Designing a minibinder against a ribonuclease P protein

The target is the protein component of ribonuclease P from Bacteroidales, or possibly one domain of it. Ribonuclease P trims the 5′ leader from precursor transfer RNA.

Target sequence: MDNEHRYFFKKEEKLTGEKRVESLFTEGKSFVAYPLRVVYIERSSQNPEAPKILISIPKKRIRSAIKRNRLKRLTREAYRLNKHILNEVSGGNFGSLEIAFVYVKDELTDFTAVEKGMRKALFEIKKNLESSRE

The starting binder has 86 residues: EEFNEISEEDAEMVLKEALKKNKKEYKKLTKDKDFSLDKFIKYLIGYLKDILGKKLAERMAKFISSNEKLFKRELDKVMKEEDDEQ

This is the structural model for those sequences.
């Protein structure tokens, strides 16, 4: 199922690299948009790039791999449908965004709850980016 | 202010889930002669550090200390769920 054409598109938006991810959690700004914990950082960059994201459904919270994969799909879909919120940043110039979405519940939830948290997260990031441009 | 990184609405949701998940530990602690509610709160903040990281867990600690009535009400609610068993 996987080929280079599919990875080429997915790779643009996927945050990878163990040291890069560690740096995000160490240096990034953190807040809660329930049921998500959100960590993000704006890296210095002059090149326009789509934000890179990581979705984490910790095994400690959700032991079933099937349930974790379902939550990953729901969270990714919520992001995909709402990521345009970040395109609305006034002032226009931001560097490369790196964002981690970490699920904090111990049970499944529905798309509506995940999407509500996702929208809150994206609006909060937008607000903080706009504040830093003043 | 520090609570701006967790809204009151989100802090309540985090608290409710944490209490529900740690009901057994609360029961265990209440059987100890040296029990205090502060001991359970300390345990709960440790649990929250695992979920949220140190900084956000410390903000939850401030939320709990500033909202003692809410904390006790939600704890009592979680404990009453036991009373619905056969």

The target's site spans strand residues S30 to A33 and R37, loop residues Y34, K60, R61 and V104 to D106, and helical residues K116, K120, E124 and N128. All structures and binding outcomes here are computed, not measured, and may be mistaken.

Each mutant is compared with the incumbent, the best design so far, which is initially the starting binder. Edits always refer to binder residues.

1. How does E5Y/E9R/E17R/L56Y fare? Prediction: it ranks far lower, and the edits are dropped. In the incumbent, E9 forms a salt bridge with target K116, which arginine would turn into a meeting of like charges. Binder E5 makes a backbone hydrogen bond with target V32, and binder L56 rests on target S30, F31 and R37, where tyrosine may be too bulky. The mutant has no reliable pose, so these explanations are inferences.

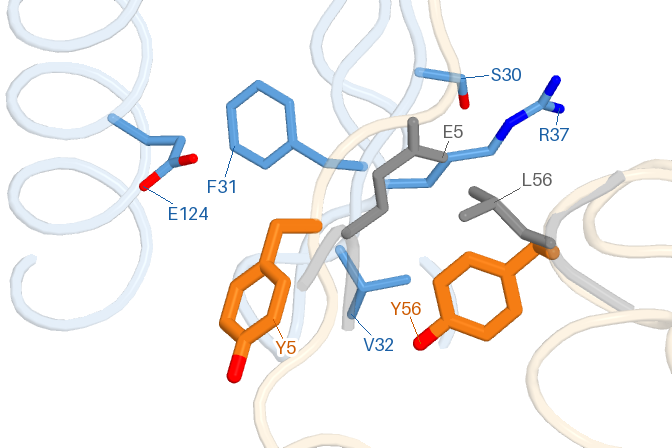
L56Y and E5Y near target S30, F31, V32 and R37, overlaid on the incumbent's pose, with old side chains gray, new ones orange and target residues blue. Each close-up shows one of several predicted models, with close polar atoms joined by dashes; some don't hold up in repeat predictions, and the text doesn't count them.

2. What does D10E/M13E/V14L/Y47W do? Prediction: it ranks lower and is set aside. The binder adopts a different pose. Its D10, M13 and V14 originally gather around target Y34, while its Y47 hydrogen-bonds to target R61 and D106. Now E10 hydrogen-bonds to target N69, E13 pairs with target K59 and R68, L14 lies on target A65 and I66, and W47 also meets I66. These new contacts apparently do not make up for the old arrangement.

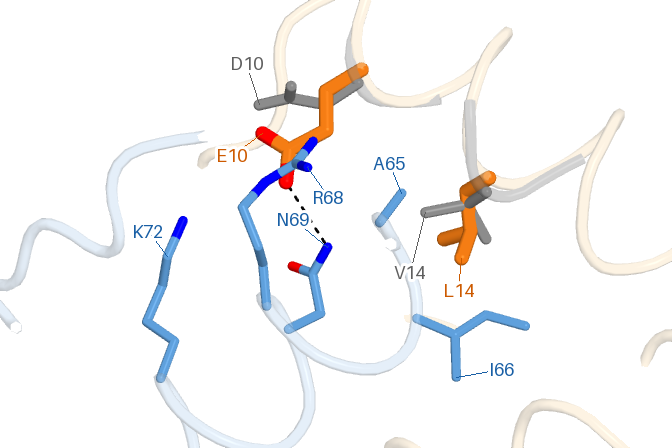
D10E and V14L near target A65, I66, R68 and N69, with the incumbent overlaid on the mutant's pose.

3. Does E9K/Y47W/D50E change the ranking? Prediction: the mutant is much less likely to bind, by the model, and the incumbent stays. No dependable placement emerges. Lysine at binder position 9 would face target K116 with the same charge. D50E keeps the acid that pairs with target K60 but lengthens its reach, and tryptophan enlarges the ring beside target R61. Any of these could contribute.

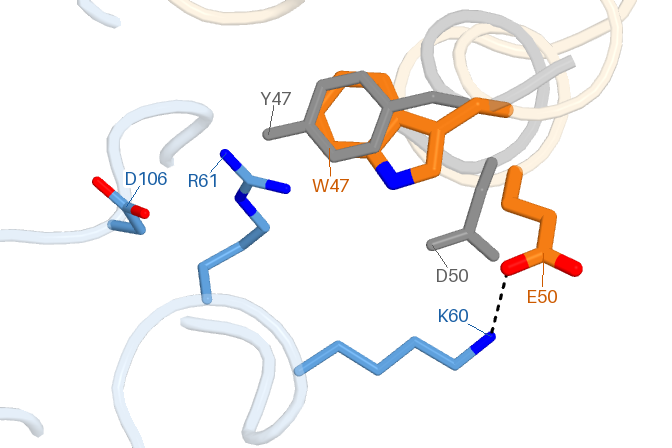
D50E and Y47W beside target K60, R61 and D106.

4. Where does I6K/D10E/E17D/K21M land? Prediction: it ranks far below the incumbent and is discarded. Binder I6 covers target V32, a hydrophobic contact that lysine probably serves poorly. Binder D10 fits against target V32, A33 and Y34 while pairing with K120, and a longer acid may spoil that fit. The other edits lie near target D106, but without a trustworthy pose their effects cannot be read.

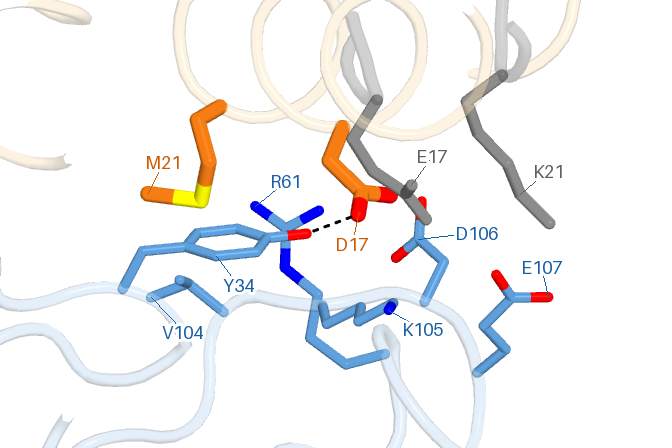
E17D and K21M near target Y34, K105, D106 and E107.

5. What happens with E5F/S7W/K21H? Prediction: the set is expected to hurt greatly and is not kept. The model cannot place the mutant with confidence. Tryptophan removes the small hydroxyl side chain of binder S7, which hydrogen-bonds to target K120. Binder E5 holds target V32 through its backbone, so phenylalanine could in principle keep that bond, although two large rings may distort the loop.

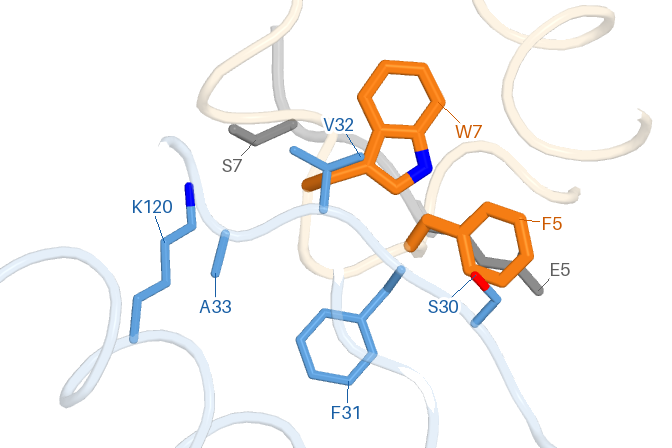
E5F and S7W near target F31, V32 and K120, overlaid on the incumbent's pose.

6. How does E5D/K20L/Y47E/L56K compare? Prediction: it ranks much lower, leaving the incumbent in place. Its pose is unresolved. Glutamate removes the binder's aromatic ring at position 47 and brings negative charge toward target D106. Lysine at 56 replaces a hydrophobic contact with positive charge near target R37. Both are plausible liabilities, whereas binder K20 only grazes target E107 and has little contact to lose.

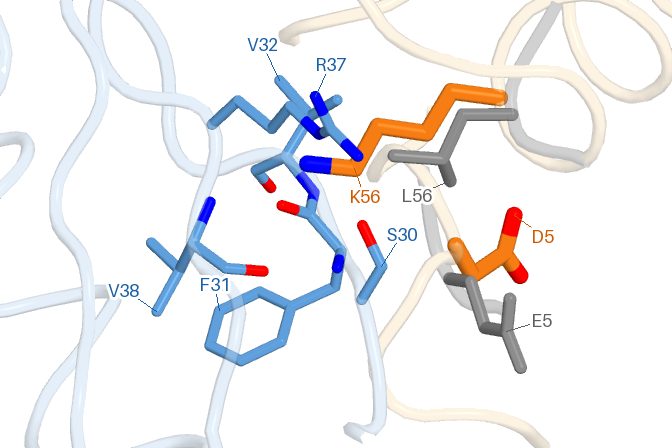
L56K and E5D near target S30, F31, V32 and R37, overlaid on the incumbent's pose.

7. What is the effect of E9D/I51Y/L56F? Prediction: binding becomes far less likely, by the model, and the edits are left behind. Binder I51 sits against target R61 and V104, and binder L56 against the target strand around F31. Aromatic rings may not fit where these aliphatic side chains do, and the shorter D9 may fall short of target K116. No firm pose is available to settle the matter.

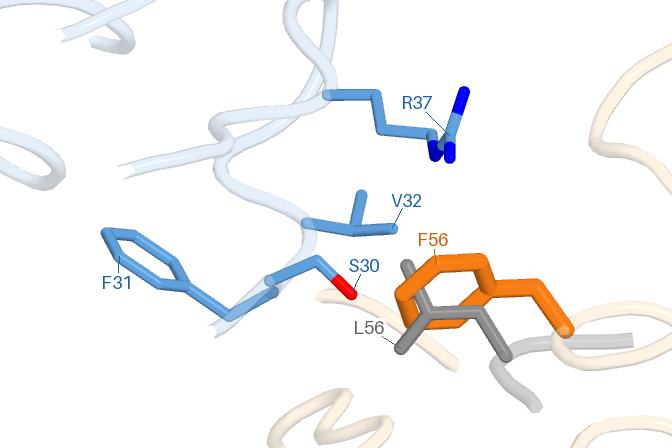
L56F beside target S30, F31, V32 and R37.

8. How does S7T/F35K/L56G/A57L rank? Prediction: it falls far lower and is dropped. The mutant finds no convincing position on the target. Glycine removes the side chain that touches target S30, F31 and R37, and it can loosen the binder's third helix. Binder F35 and A57 have no lasting target contacts, so any harm from changing them may come through the binder's own fold.

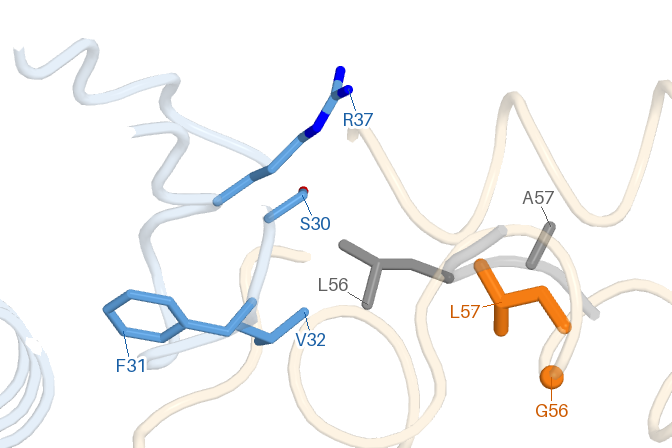
L56G and A57L near target S30, F31, V32 and R37, overlaid on the incumbent's pose.

9. What follows from E5L/E17L/I51Q? Prediction: these edits are expected to hurt considerably, so the incumbent remains. Binder E17 lies close to the acidic target residues D106 and E107. Leucine removes that like charge but offers no polar partner to the loop, while glutamine puts a polar group where binder I51 meets target V104. With the pose uncertain, neither can be singled out.

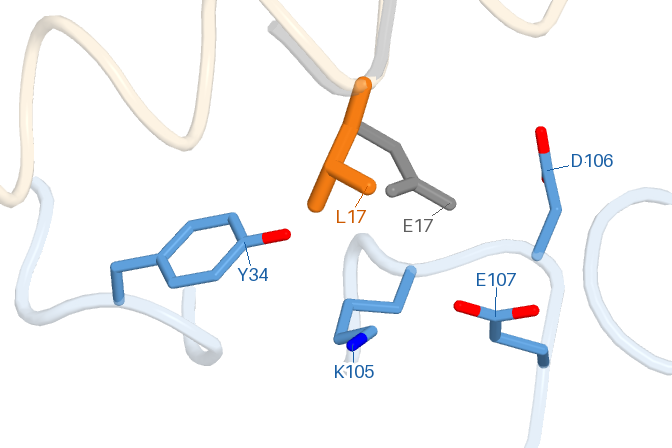
E17L near target Y34, K105, D106 and E107, overlaid on the incumbent's pose.

10. Where does D10N/K21R/D50V stand? Prediction: it ranks far lower and is not carried forward. The edits neutralize binder D10 and D50, the salt-bridge partners of target K120 and K60. Asparagine keeps roughly the shape of aspartate, but neither it nor valine can form an ion pair. The mutant lacks a reliable pose, consistent with this largely basic site favoring well-placed acids.

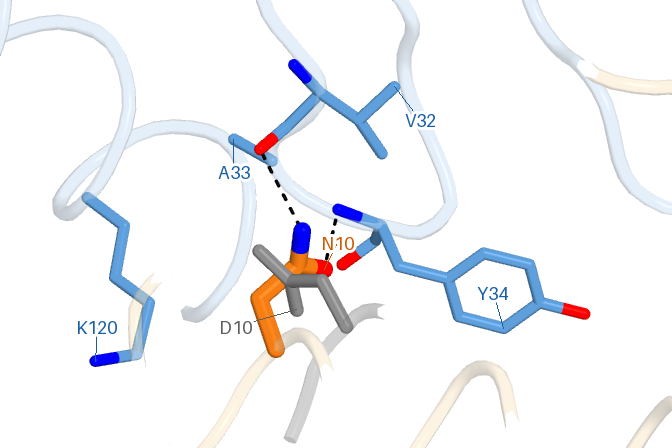
D10N beside target V32, A33, Y34 and K120.

11. How does the model judge D10E/M13K/D50E/L56S? Prediction: the mutant is much less likely to bind, by the model, and is set aside. It has no settled pose. The acids facing target K120 and K60 keep their charge but grow longer. Meanwhile, lysine replaces the binder methionine lying on target Y34, and serine shrinks the side chain against target F31. Altered reach and lost hydrophobic contact are both possible causes.

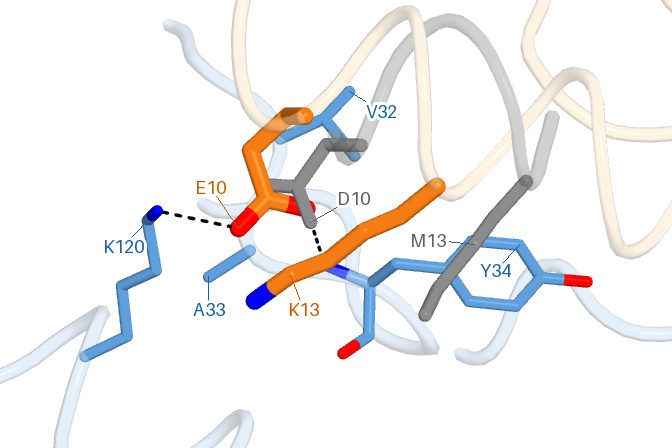
D10E and M13K beside target V32, A33, Y34 and K120.

12. What comes of I6L/E17D/K20Y? Prediction: it ranks higher and becomes the incumbent, with all its edits carried forward. Where binder E17 sat near the like charges of target D106 and E107, the shorter D17 rests on target Y34, hydrogen-bonds to it and forms a salt bridge with target K105. Binder L6 still covers target V32, and Y20 only brushes target E107. Elsewhere, binder F3 gains contact with target F31 and E124, and L56 with target V32, while V14 loses touch with target Y34. D17 looks the likeliest contributor, but it is not isolated, and mutant 4 shows it is no guarantee.

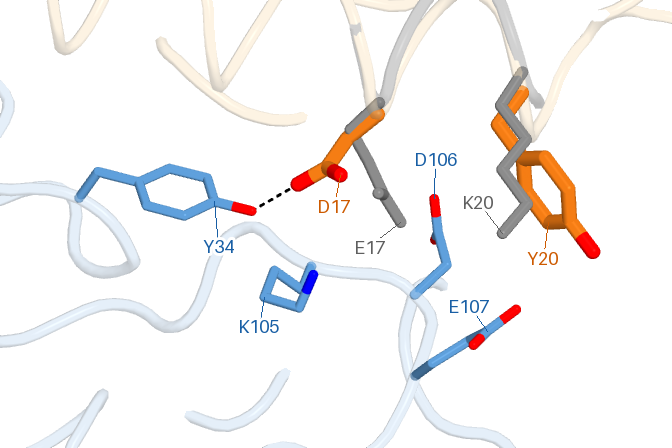
E17D and K20Y near target Y34, K105, D106 and E107.

13. How does L6K/Y47L/I51E/L56I fare? Prediction: it ranks much lower, and the incumbent is retained. The model gives no dependable pose. Charged side chains replace the binder's hydrophobic contacts with target V32, at position 6, and target V104, at position 51. Leucine at 47 removes the ring lying on target R61, and isoleucine changes the branching at 56. Together these probably disrupt packing across the site.

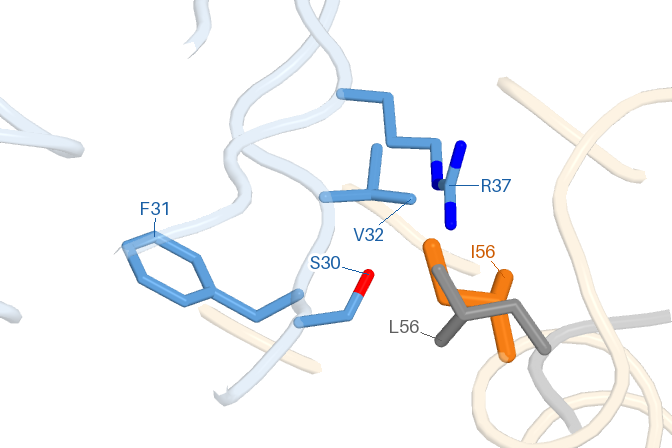
L56I beside target S30, F31, V32 and R37.

14. What does L6V/Y20R/K21A/Y47F do? Prediction: the set is expected to help, and this mutant takes over as the incumbent. Binder F47 still lies on target R61 but gives up tyrosine's hydrogen bonds to R61 and D106, suggesting that the ring matters more than its hydroxyl. Binder V6 keeps the contact with target V32, A21 scarcely reaches target D106, and R20 has no persistent partner. Binder F3 also leaves target E124, and L56 leaves target V32. These mostly lost contacts do not explain the gain.

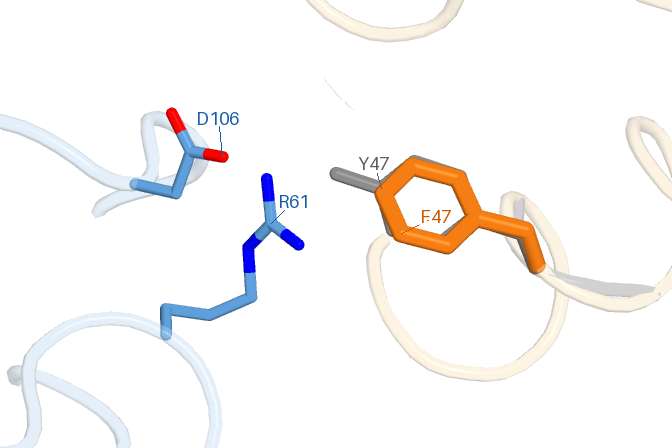
Y47F beside target R61 and D106.

15. Where does N4Y/S7E/L52Q/L56F land? Prediction: it ranks far below the incumbent and is dropped. No confident placement is found. Binder L52 makes a backbone hydrogen bond to target R37 and rests on target V104, and glutamine may keep the former while weakening the latter. S7E changes the hydrogen-bond partner of target K120, N4Y enlarges a marginal contact, and L56F again puts a ring near target F31. Their separate effects are unknown.

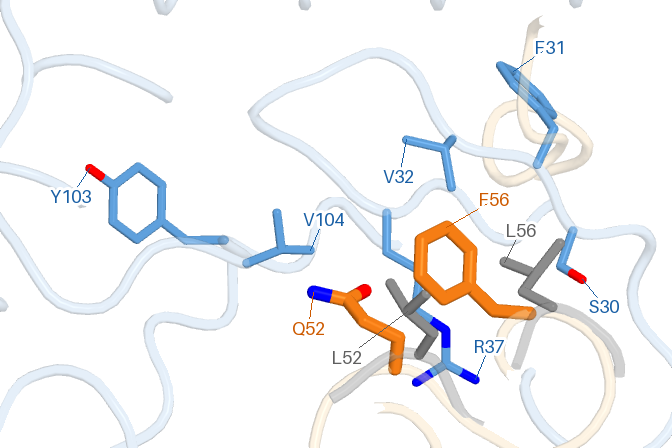
L52Q and L56F near target F31, R37 and V104, overlaid on the incumbent's pose.

16. What happens with V6I/V14I/D17E/A21K? Prediction: binding is far less likely, by the model, and the incumbent stands. Binder I6 still covers target V32, I14 touches both V32 and Y34, and K21 forms a salt bridge with target D106. Binder D10 also gains a hydrogen bond to the backbone of target Y34. However, E17 loses aspartate's contacts with target Y34 and K105 and sits near D106 and E107 again. That exchange plausibly outweighs the gains, in agreement with mutant 12.

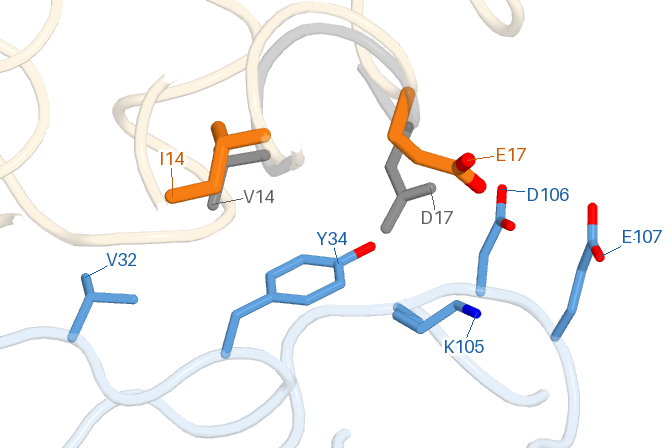
D17E and V14I near target V32, Y34, K105, D106 and E107.

The best design overall is mutant 14, which differs from the start by I6V/E17D/K20R/K21A/Y47F. It ranks far higher than the starting binder, and its interface is predicted with confidence.

Final sequence: EEFNEVSEEDAEMVLKDALRANKKEYKKLTKDKDFSLDKFIKYLIGFLKDILGKKLAERMAKFISSNEKLFKRELDKVMKEEDDEQ

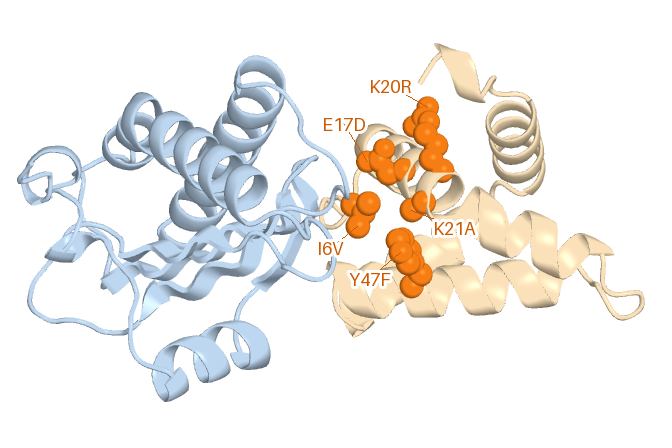
The whole final complex, with the target pale blue, the binder pale orange and side chains that differ from the start shown as orange spheres.

For this target, the predictions favor compact hydrophobic contacts flanked by precisely placed acids. Binder positions 5 to 7 supply a backbone hydrogen bond to target V32, an aliphatic side chain against it, and a serine for target K120. Binder M13 and V14 cover target Y34. Aspartates at 10, 17 and 50 pair with target K120, K105 and K60 respectively, and the one at 17 also hydrogen-bonds to Y34.

On the second and third helices, the predictions favor phenylalanine at 47 against target R61, isoleucine at 51 and leucine at 52 against target V104, and leucine at 56 against target S30, F31 and R37. The backbone at 52 also holds R37. Positions 20 and 21 need little target contact.

The predictions argue against lengthening the aspartates, neutralizing those at 10 and 50, placing positive charge at 9, putting charged or polar groups at the hydrophobic contacts, and replacing L56. Because every mutant combines several edits, these preferences are inferred from patterns, and none is established for a single position.